Side-chain replacements in a minibinder for an Ada metal-binding domain protein

The starting design is a helical minibinder of 67 residues that lies against its target, an Ada DNA repair metal-binding domain-containing protein, mainly through its second, third and fourth helices. All structures and binding changes described here are computed, and none has been confirmed by measurement.

Target sequence: MSRPFLLLGPQGQPVQSTEPGTLGGHRQSRIYGRLDCPAALRAMARGGYVAHRVFFLDEATARSAGYRPCAVCMPGEYAKWKVQYSM

Starting binder: LSARELREILKGFSKDTLSNMLAMNYELLDKVKEGSAAAKRIIMIINITEDVLAEKDPAYRAYIKLN

Predicted starting complex, target first:
Amino acid sequence: MSRPFLLLGPQGQPVQSTEPGTLGGHRQSRIYGRLDCPAALRAMARGGYVAHRVFFLDEATARSAGYRPCAVCMPGEYAKWKVQYSM
Amino acid sequence: LSARELREILKGFSKDTLSNMLAMNYELLDKVKEGSAAAKRIIMIINITEDVLAEKDPAYRAYIKLN
């Protein structure tokens, strides 16, 4: 029996999942990234960020919830987002 | 200070200094009311700092050059 994981769904709503999240995010800035993102880890090491940390099943879910890719740990995805967002 | 002026100042900092500024701004964000003018300014600084860091990354630069 697996323990449910608390993630955010495609509207940013809390959901329980039998699958772990593959991406992390920061609820206030609406930025998502890798679970081991060095920007997120450095911020958490200072005692920040952690109170707003959220998790997503996949990138499509994070994007649907209105989050953008982290420019530090996902610079290629950030570039694609920026070009699409700028038109 | 405009967003454009702030961006130019930040371009002069090392990658490590910008990374430390990011961490500091996430910490400061916890200390202000969500949705406040102060929170919005800190988020703006985070966004600009991340954009400057991206400009120093070869994958970002390669994609922007092609598109």
């Amino acid at each position: 029996m697996s323990r449910p994981f608390l993630l955010l769904g495609p509207q940013g709503q809390p959901v329980q999942s039998t699958e772990p999240g593959t991406l992390g995010g920061h609820r206030q800035s609406r930025i998502y990234g890798r679970l081991d993102c060095p920007a997120a880890l450095r911020a958490m090491a200072r005692g920040g960020y952690v109170a707003h940390r959220v998790f997503f099943l996949d990138e499509a879910t994070a994007r649907s919830a209105g989050y953008r890719p982290c420019a530090v740990c996902m610079p290629g995805e950030y570039a694609k987002w920026k070009v699409q967002y700028s038109m | 200070l405009s967003a454009r002026e702030l961006r130019e100042i930040l371009k002069g900092f090392s990658k490590d200094t910008l990374s430390n500024m990011l961490a500091m701004n996430y910490e400061l964000l916890d200390k202000v009311k969500e949705g406040s003018a102060a929170a919005k300014r800190i988020i703006m600084i985070i966004n600009i700092t991340e954009d400057v860091l991206a400009e120093k990354d070869p994958a970002y630069r390669a994609y922007i050059k092609l598109n």

Binder helix 2 runs past target R42, R46 and Y49, and the loop after it reaches target R27. Helix 3 forms salt bridges with target R68 and K82, while helix 4 rests on the target helix spanning Y78 to V83. Each mutant is made from the best design so far, called the parent, and is compared with it. Replacements always refer to the binder.

The first mutant is L29E, at a helix 2 leucine that rests on target Q28. In this binder, the replacement is predicted to reduce binding sharply. No reliable bound arrangement emerges, so the new contacts are unknown, but a carboxylate may be a poor substitute for nonpolar packing.

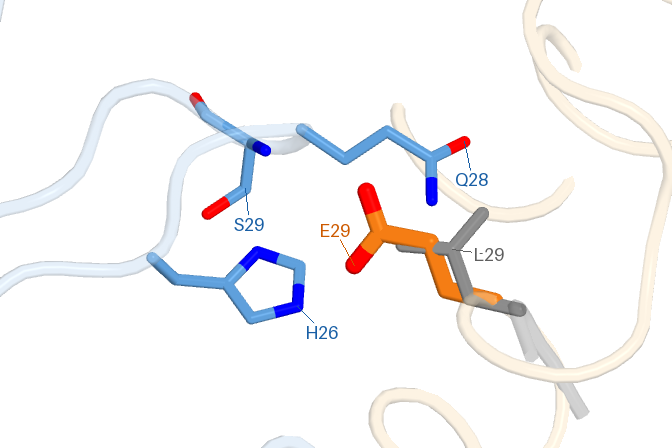
L29E overlaid on the parent's pose, with the old side chain gray, the new one orange, and target H26, Q28 and S29 blue. The close-ups each come from a single predicted structure, whose polar contacts are dashed; a bond that most other predictions lack is treated as absent in the text.

E50L replaces a helix 3 glutamate that pairs with target R68, touches A71 and hydrogen-bonds to its backbone. The predicted change in binding is a large decrease. The binder's position becomes uncertain, plausibly because leucine can make neither polar interaction.

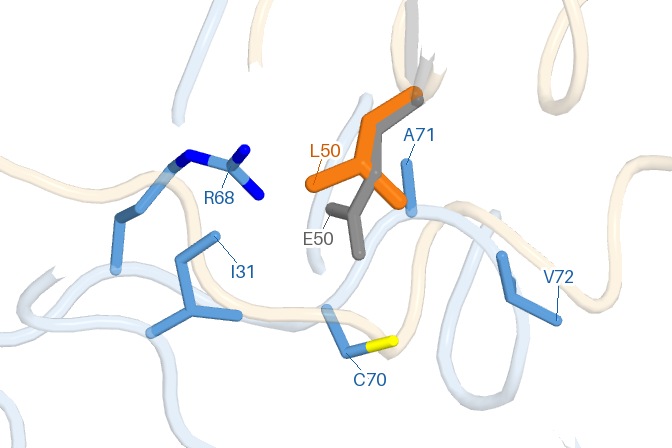
E50L overlaid near target R68, C70 and A71.

N20D+A23D+E34Q alters an asparagine hydrogen-bonded to target R42, an alanine tucked against R42, A43 and R46, and a loop glutamate salt-bridged to R27. Given these replacements, the mutant is expected to fall far short of the parent. With no dependable model of the complex, their effects cannot be separated.

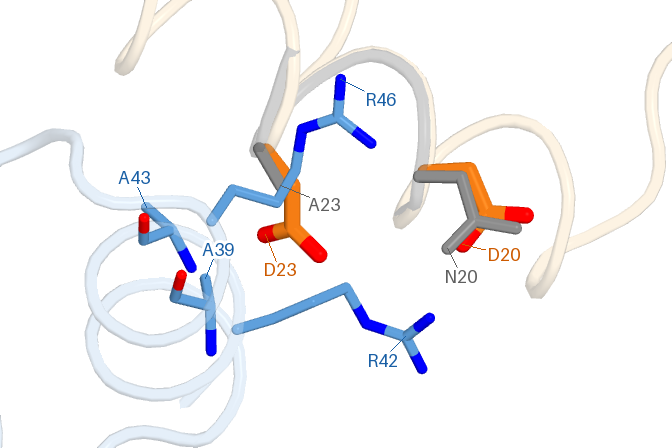
A23D and N20D overlaid near target R42, A43 and R46.

A23L+I43M+Y60F changes the same alanine, an isoleucine lying on target Q28 and S29, and a tyrosine that contacts Y78 and A79 and hydrogen-bonds to K82. When this mutant is modeled, the complex is greatly destabilized and has no clear geometry. Crowding at position 23 or loss of the tyrosine hydroxyl could contribute, but neither is tested alone.

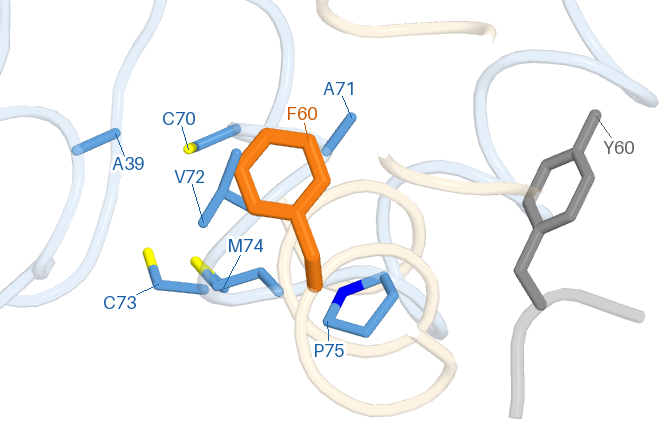
Y60F overlaid with target A39 and C70 through P75.

E34R replaces the glutamate that pairs with target R27 and leans on Q28. Against the parent, predicted binding is much weaker. No convincing complex results, and the likely cause is that an attractive charge pair becomes a repulsive one.

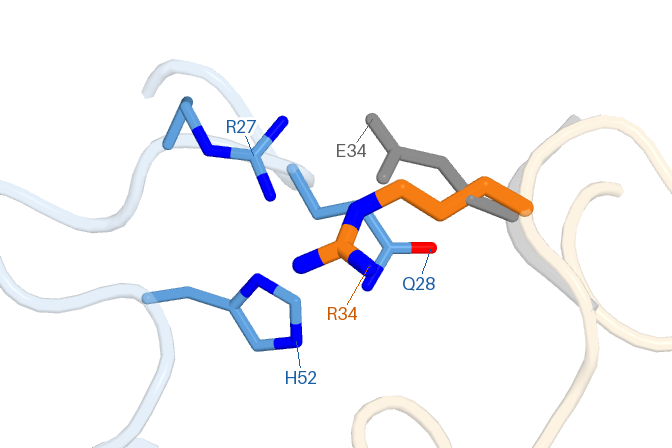
E34R overlaid near target R27, Q28 and H52.

D30L changes a helix 2 aspartate that hydrogen-bonds to target H52 and the backbone of Y49. The computed effect on binding is strongly unfavorable, and the binder cannot be placed reliably. Leucine's side chain accepts no hydrogen bonds, so it may leave those groups without a partner.

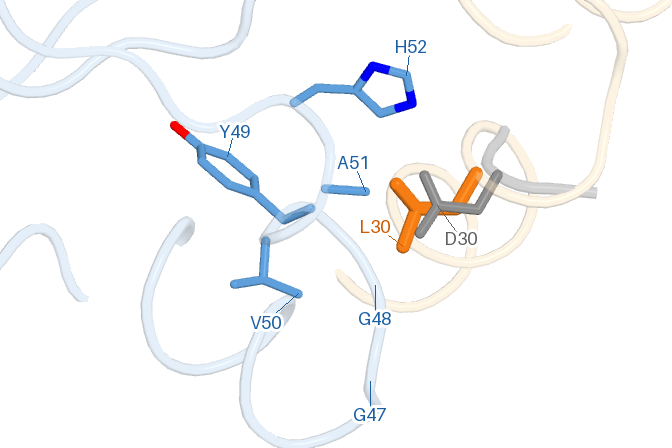
D30L overlaid near target G48, Y49 and H52.

L29M+E34S+N67Q alters the leucine on target Q28, the glutamate paired with R27, and the terminal asparagine on V83. In this binder, the combination is predicted to reduce binding greatly. Its contacts are unresolved, although serine could not preserve the salt bridge.

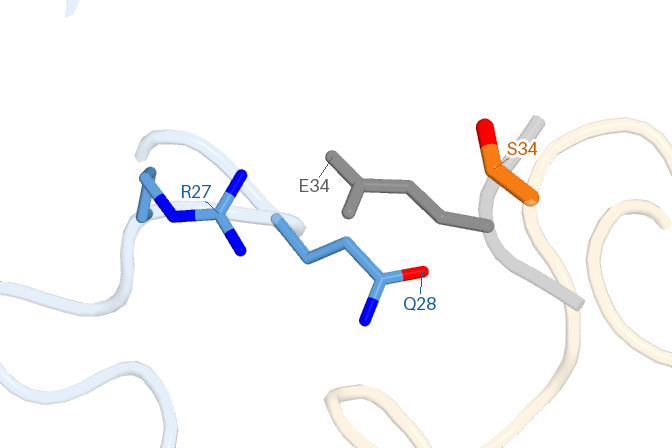
E34S, from the triple mutant, overlaid near target R27 and Q28.

E50I returns to the glutamate that holds target R68 and A71. The predicted change is a steep decrease in binding, with no settled placement. Two nonpolar side chains now behave alike here, which suggests that the carboxylate is what matters.

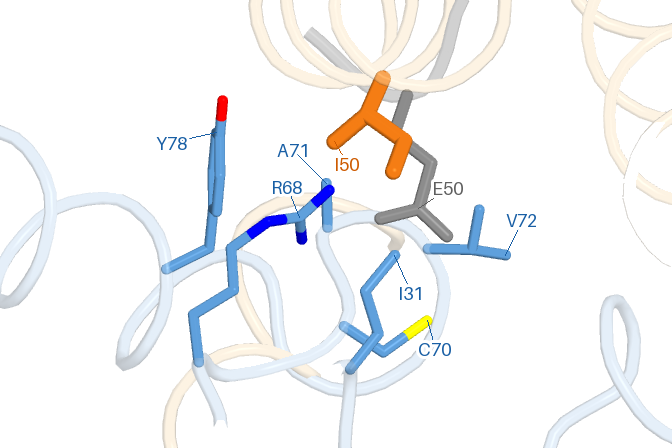
E50I overlaid near target R68, A71 and Y78.

L29N puts a small amide in place of the leucine against target Q28. Given this replacement, the mutant is expected to bind far less well than the parent. Its arrangement is uncertain, but asparagine is neutral, so lost nonpolar packing would explain both this result and L29E better than charge does.

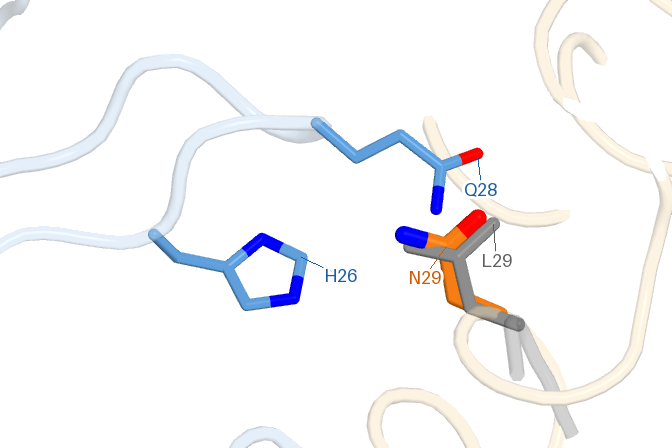
L29N overlaid near target H26 and Q28.

S19D+L29R+D30H changes three helix 2 residues, which respectively touch target R42, touch Q28, and hydrogen-bond to Y49 and H52. When it is modeled, the complex is severely destabilized and yields no trustworthy contacts. Positions 29 and 30 are each sensitive alone, so little can be inferred about S19D.

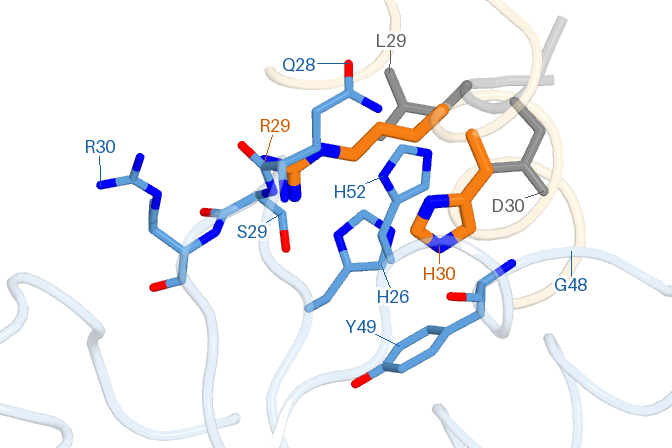
D30H and L29R overlaid near target Q28, Y49 and H52.

L29I+E34M+E50K alters the leucine on target Q28 and the glutamates paired with R27 and R68. Relative to the parent, predicted binding is far weaker, with no well-defined complex. Removing both acids and putting lysine near an arginine is a plausible cause, though the share of each replacement is unknown.

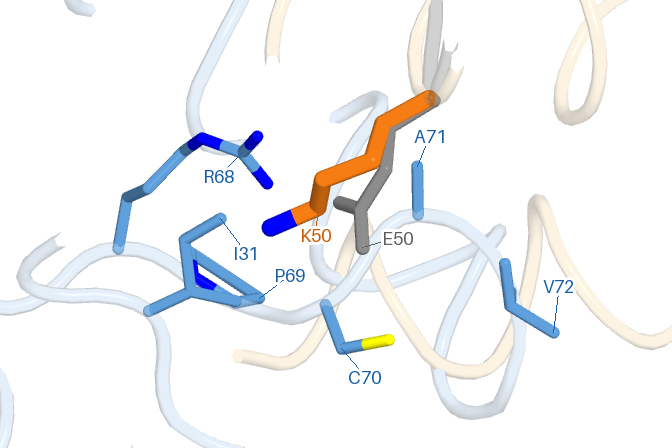
E50K overlaid near target R68, P69 and A71.

E34S now appears alone, at the glutamate that meets target R27 and Q28. The computed verdict is strongly unfavorable, and the binder again lacks a reliable position. This replacement could therefore account for the result of L29M+E34S+N67Q. Losing the negative charge seems costly even without reversing it.

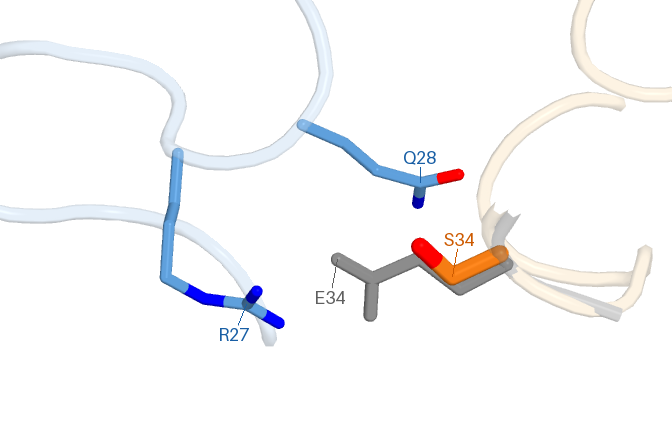
E34S overlaid near target R27 and Q28.

N20D, also taken alone, replaces the asparagine hydrogen-bonded to target R42. In this binder, it is predicted to boost binding greatly. D20 forms a salt bridge with R42, probably adding charge attraction with almost no change in shape. The loss with N20D+A23D+E34Q thus points to one or both of the other replacements. The N20D mutant becomes the parent.

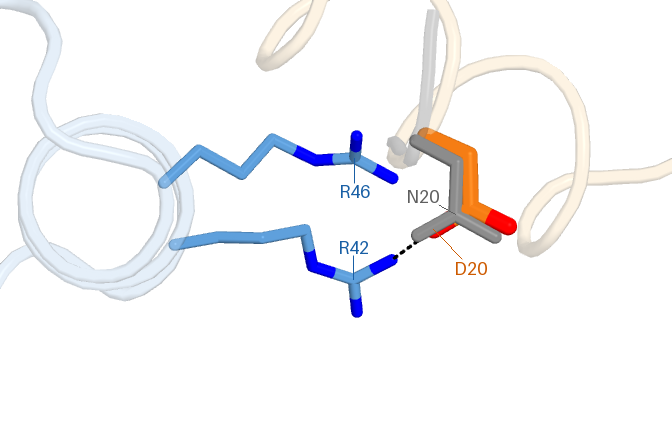
N20D with target R42 and R46.

S19W+D20S+Y26M changes the serine touching target R42, the aspartate paired with it, and a tyrosine nestled against H26, A43 and Y49. The predicted change is a large decrease in binding, and no credible arrangement is found. The missing salt bridge, the missing tyrosine ring and the bulky tryptophan are all possible causes.

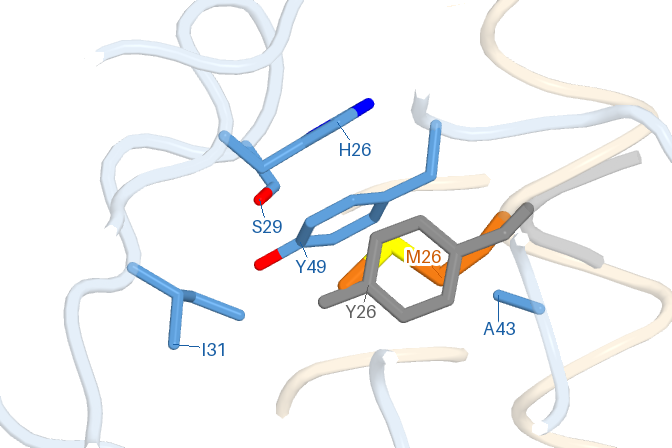
Y26M with target H26, A43 and Y49.

S19R lengthens the side chain that touches target R42 and gives it a positive charge. Given this replacement, the mutant is expected to bind about as well as the parent, which is retained. R19 still lies against R42, perhaps because its flexible chain can make contact while keeping the charges apart.

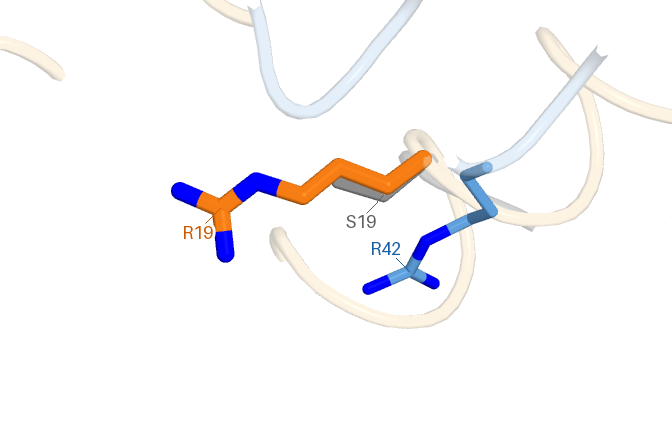
S19R with target R42.

I43Y replaces the helix 3 isoleucine resting on target Q28 and S29. When it is modeled, the complex is strongly destabilized. There are no dependable contacts to explain this, but the larger ring may not fit.

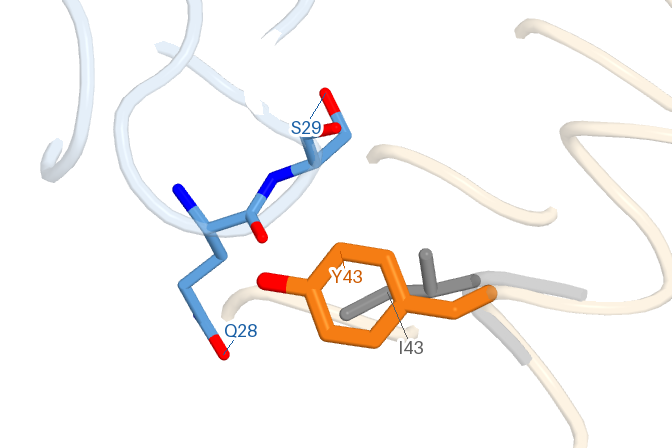
I43Y overlaid near target Q28 and S29.

K11R+T17Q+S19I changes two residues with no consistent target contact, along with the serine on target R42. Against the parent, predicted binding is stronger. I19 packs against target A39 and V72 as well as R42, while R11 and Q17 still make no lasting contact. Elsewhere, binder D16 gains a backbone hydrogen bond to target R42, binder Y26 hydrogen-bonds to target S29, and binder D30 touches target G48. The hydrogen bonds from binder D30 to target H52 and from binder Y60 to target K82 disappear. Broader nonpolar packing by I19 is a likely reason for the gain, although no mutant isolates it. All three replacements pass into the new parent.

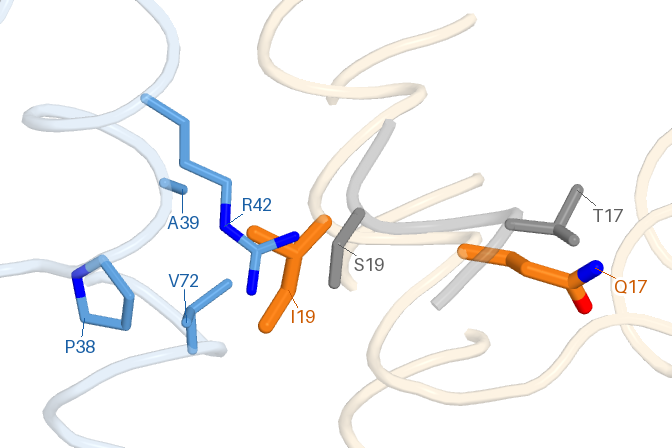
S19I and T17Q with target P38, A39, R42 and V72.

D51E extends a helix 3 aspartate that hydrogen-bonds to target Y78 and pairs with K82. The computed effect is about neutral, and the parent stays. E51 keeps the salt bridge but loses the hydrogen bond, and binder Y60 no longer touches K82. Keeping the charge pair may be enough here.

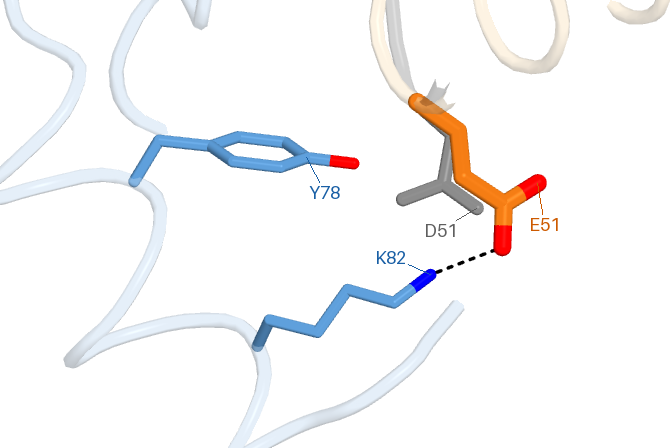
D51E with target Y78 and K82.

The best design overall carries K11R+T17Q+S19I+N20D. It has a confidently modeled interface and is predicted to bind far better than the starting design.

Final binder: LSARELREILRGFSKDQLIDMLAMNYELLDKVKEGSAAAKRIIMIINITEDVLAEKDPAYRAYIKLN

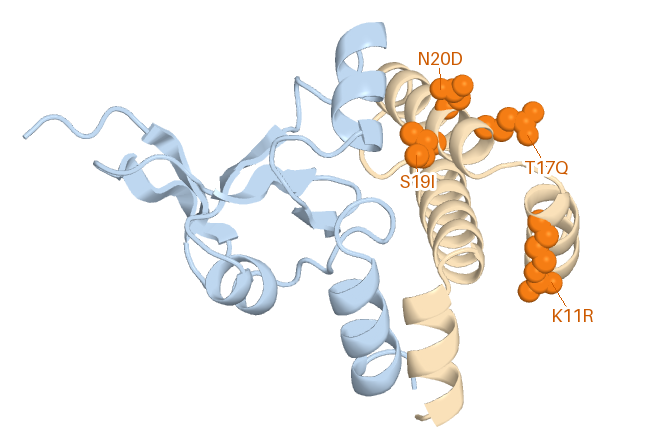
The whole final complex, with the target pale blue, the binder pale orange, and side chains that differ from the start as orange spheres.

The predictions favor a binder that meets this target's basic side chains with well-placed acids. The clearest cases are binder D20 against target R42, E34 against R27, and E50 against R68. Aspartate is also favored at position 30, where it reaches the target backbone, and either acid serves at position 51 opposite target K82. Binder D16 and E27 add salt bridges to target R42 and R46, though neither is varied.

Between these charges, the predictions favor leucine at position 29 and isoleucine at 43, both against target Q28, and probably isoleucine at the more tolerant position 19. Binder A23, Y26, Y60 and Y63 supply further packing, but their individual importance is untested. The changes to avoid are nonpolar replacements for the acids at 30 and 50, loss or reversal of the charge at 34, a polar side chain at 29, and a bulky ring at 43.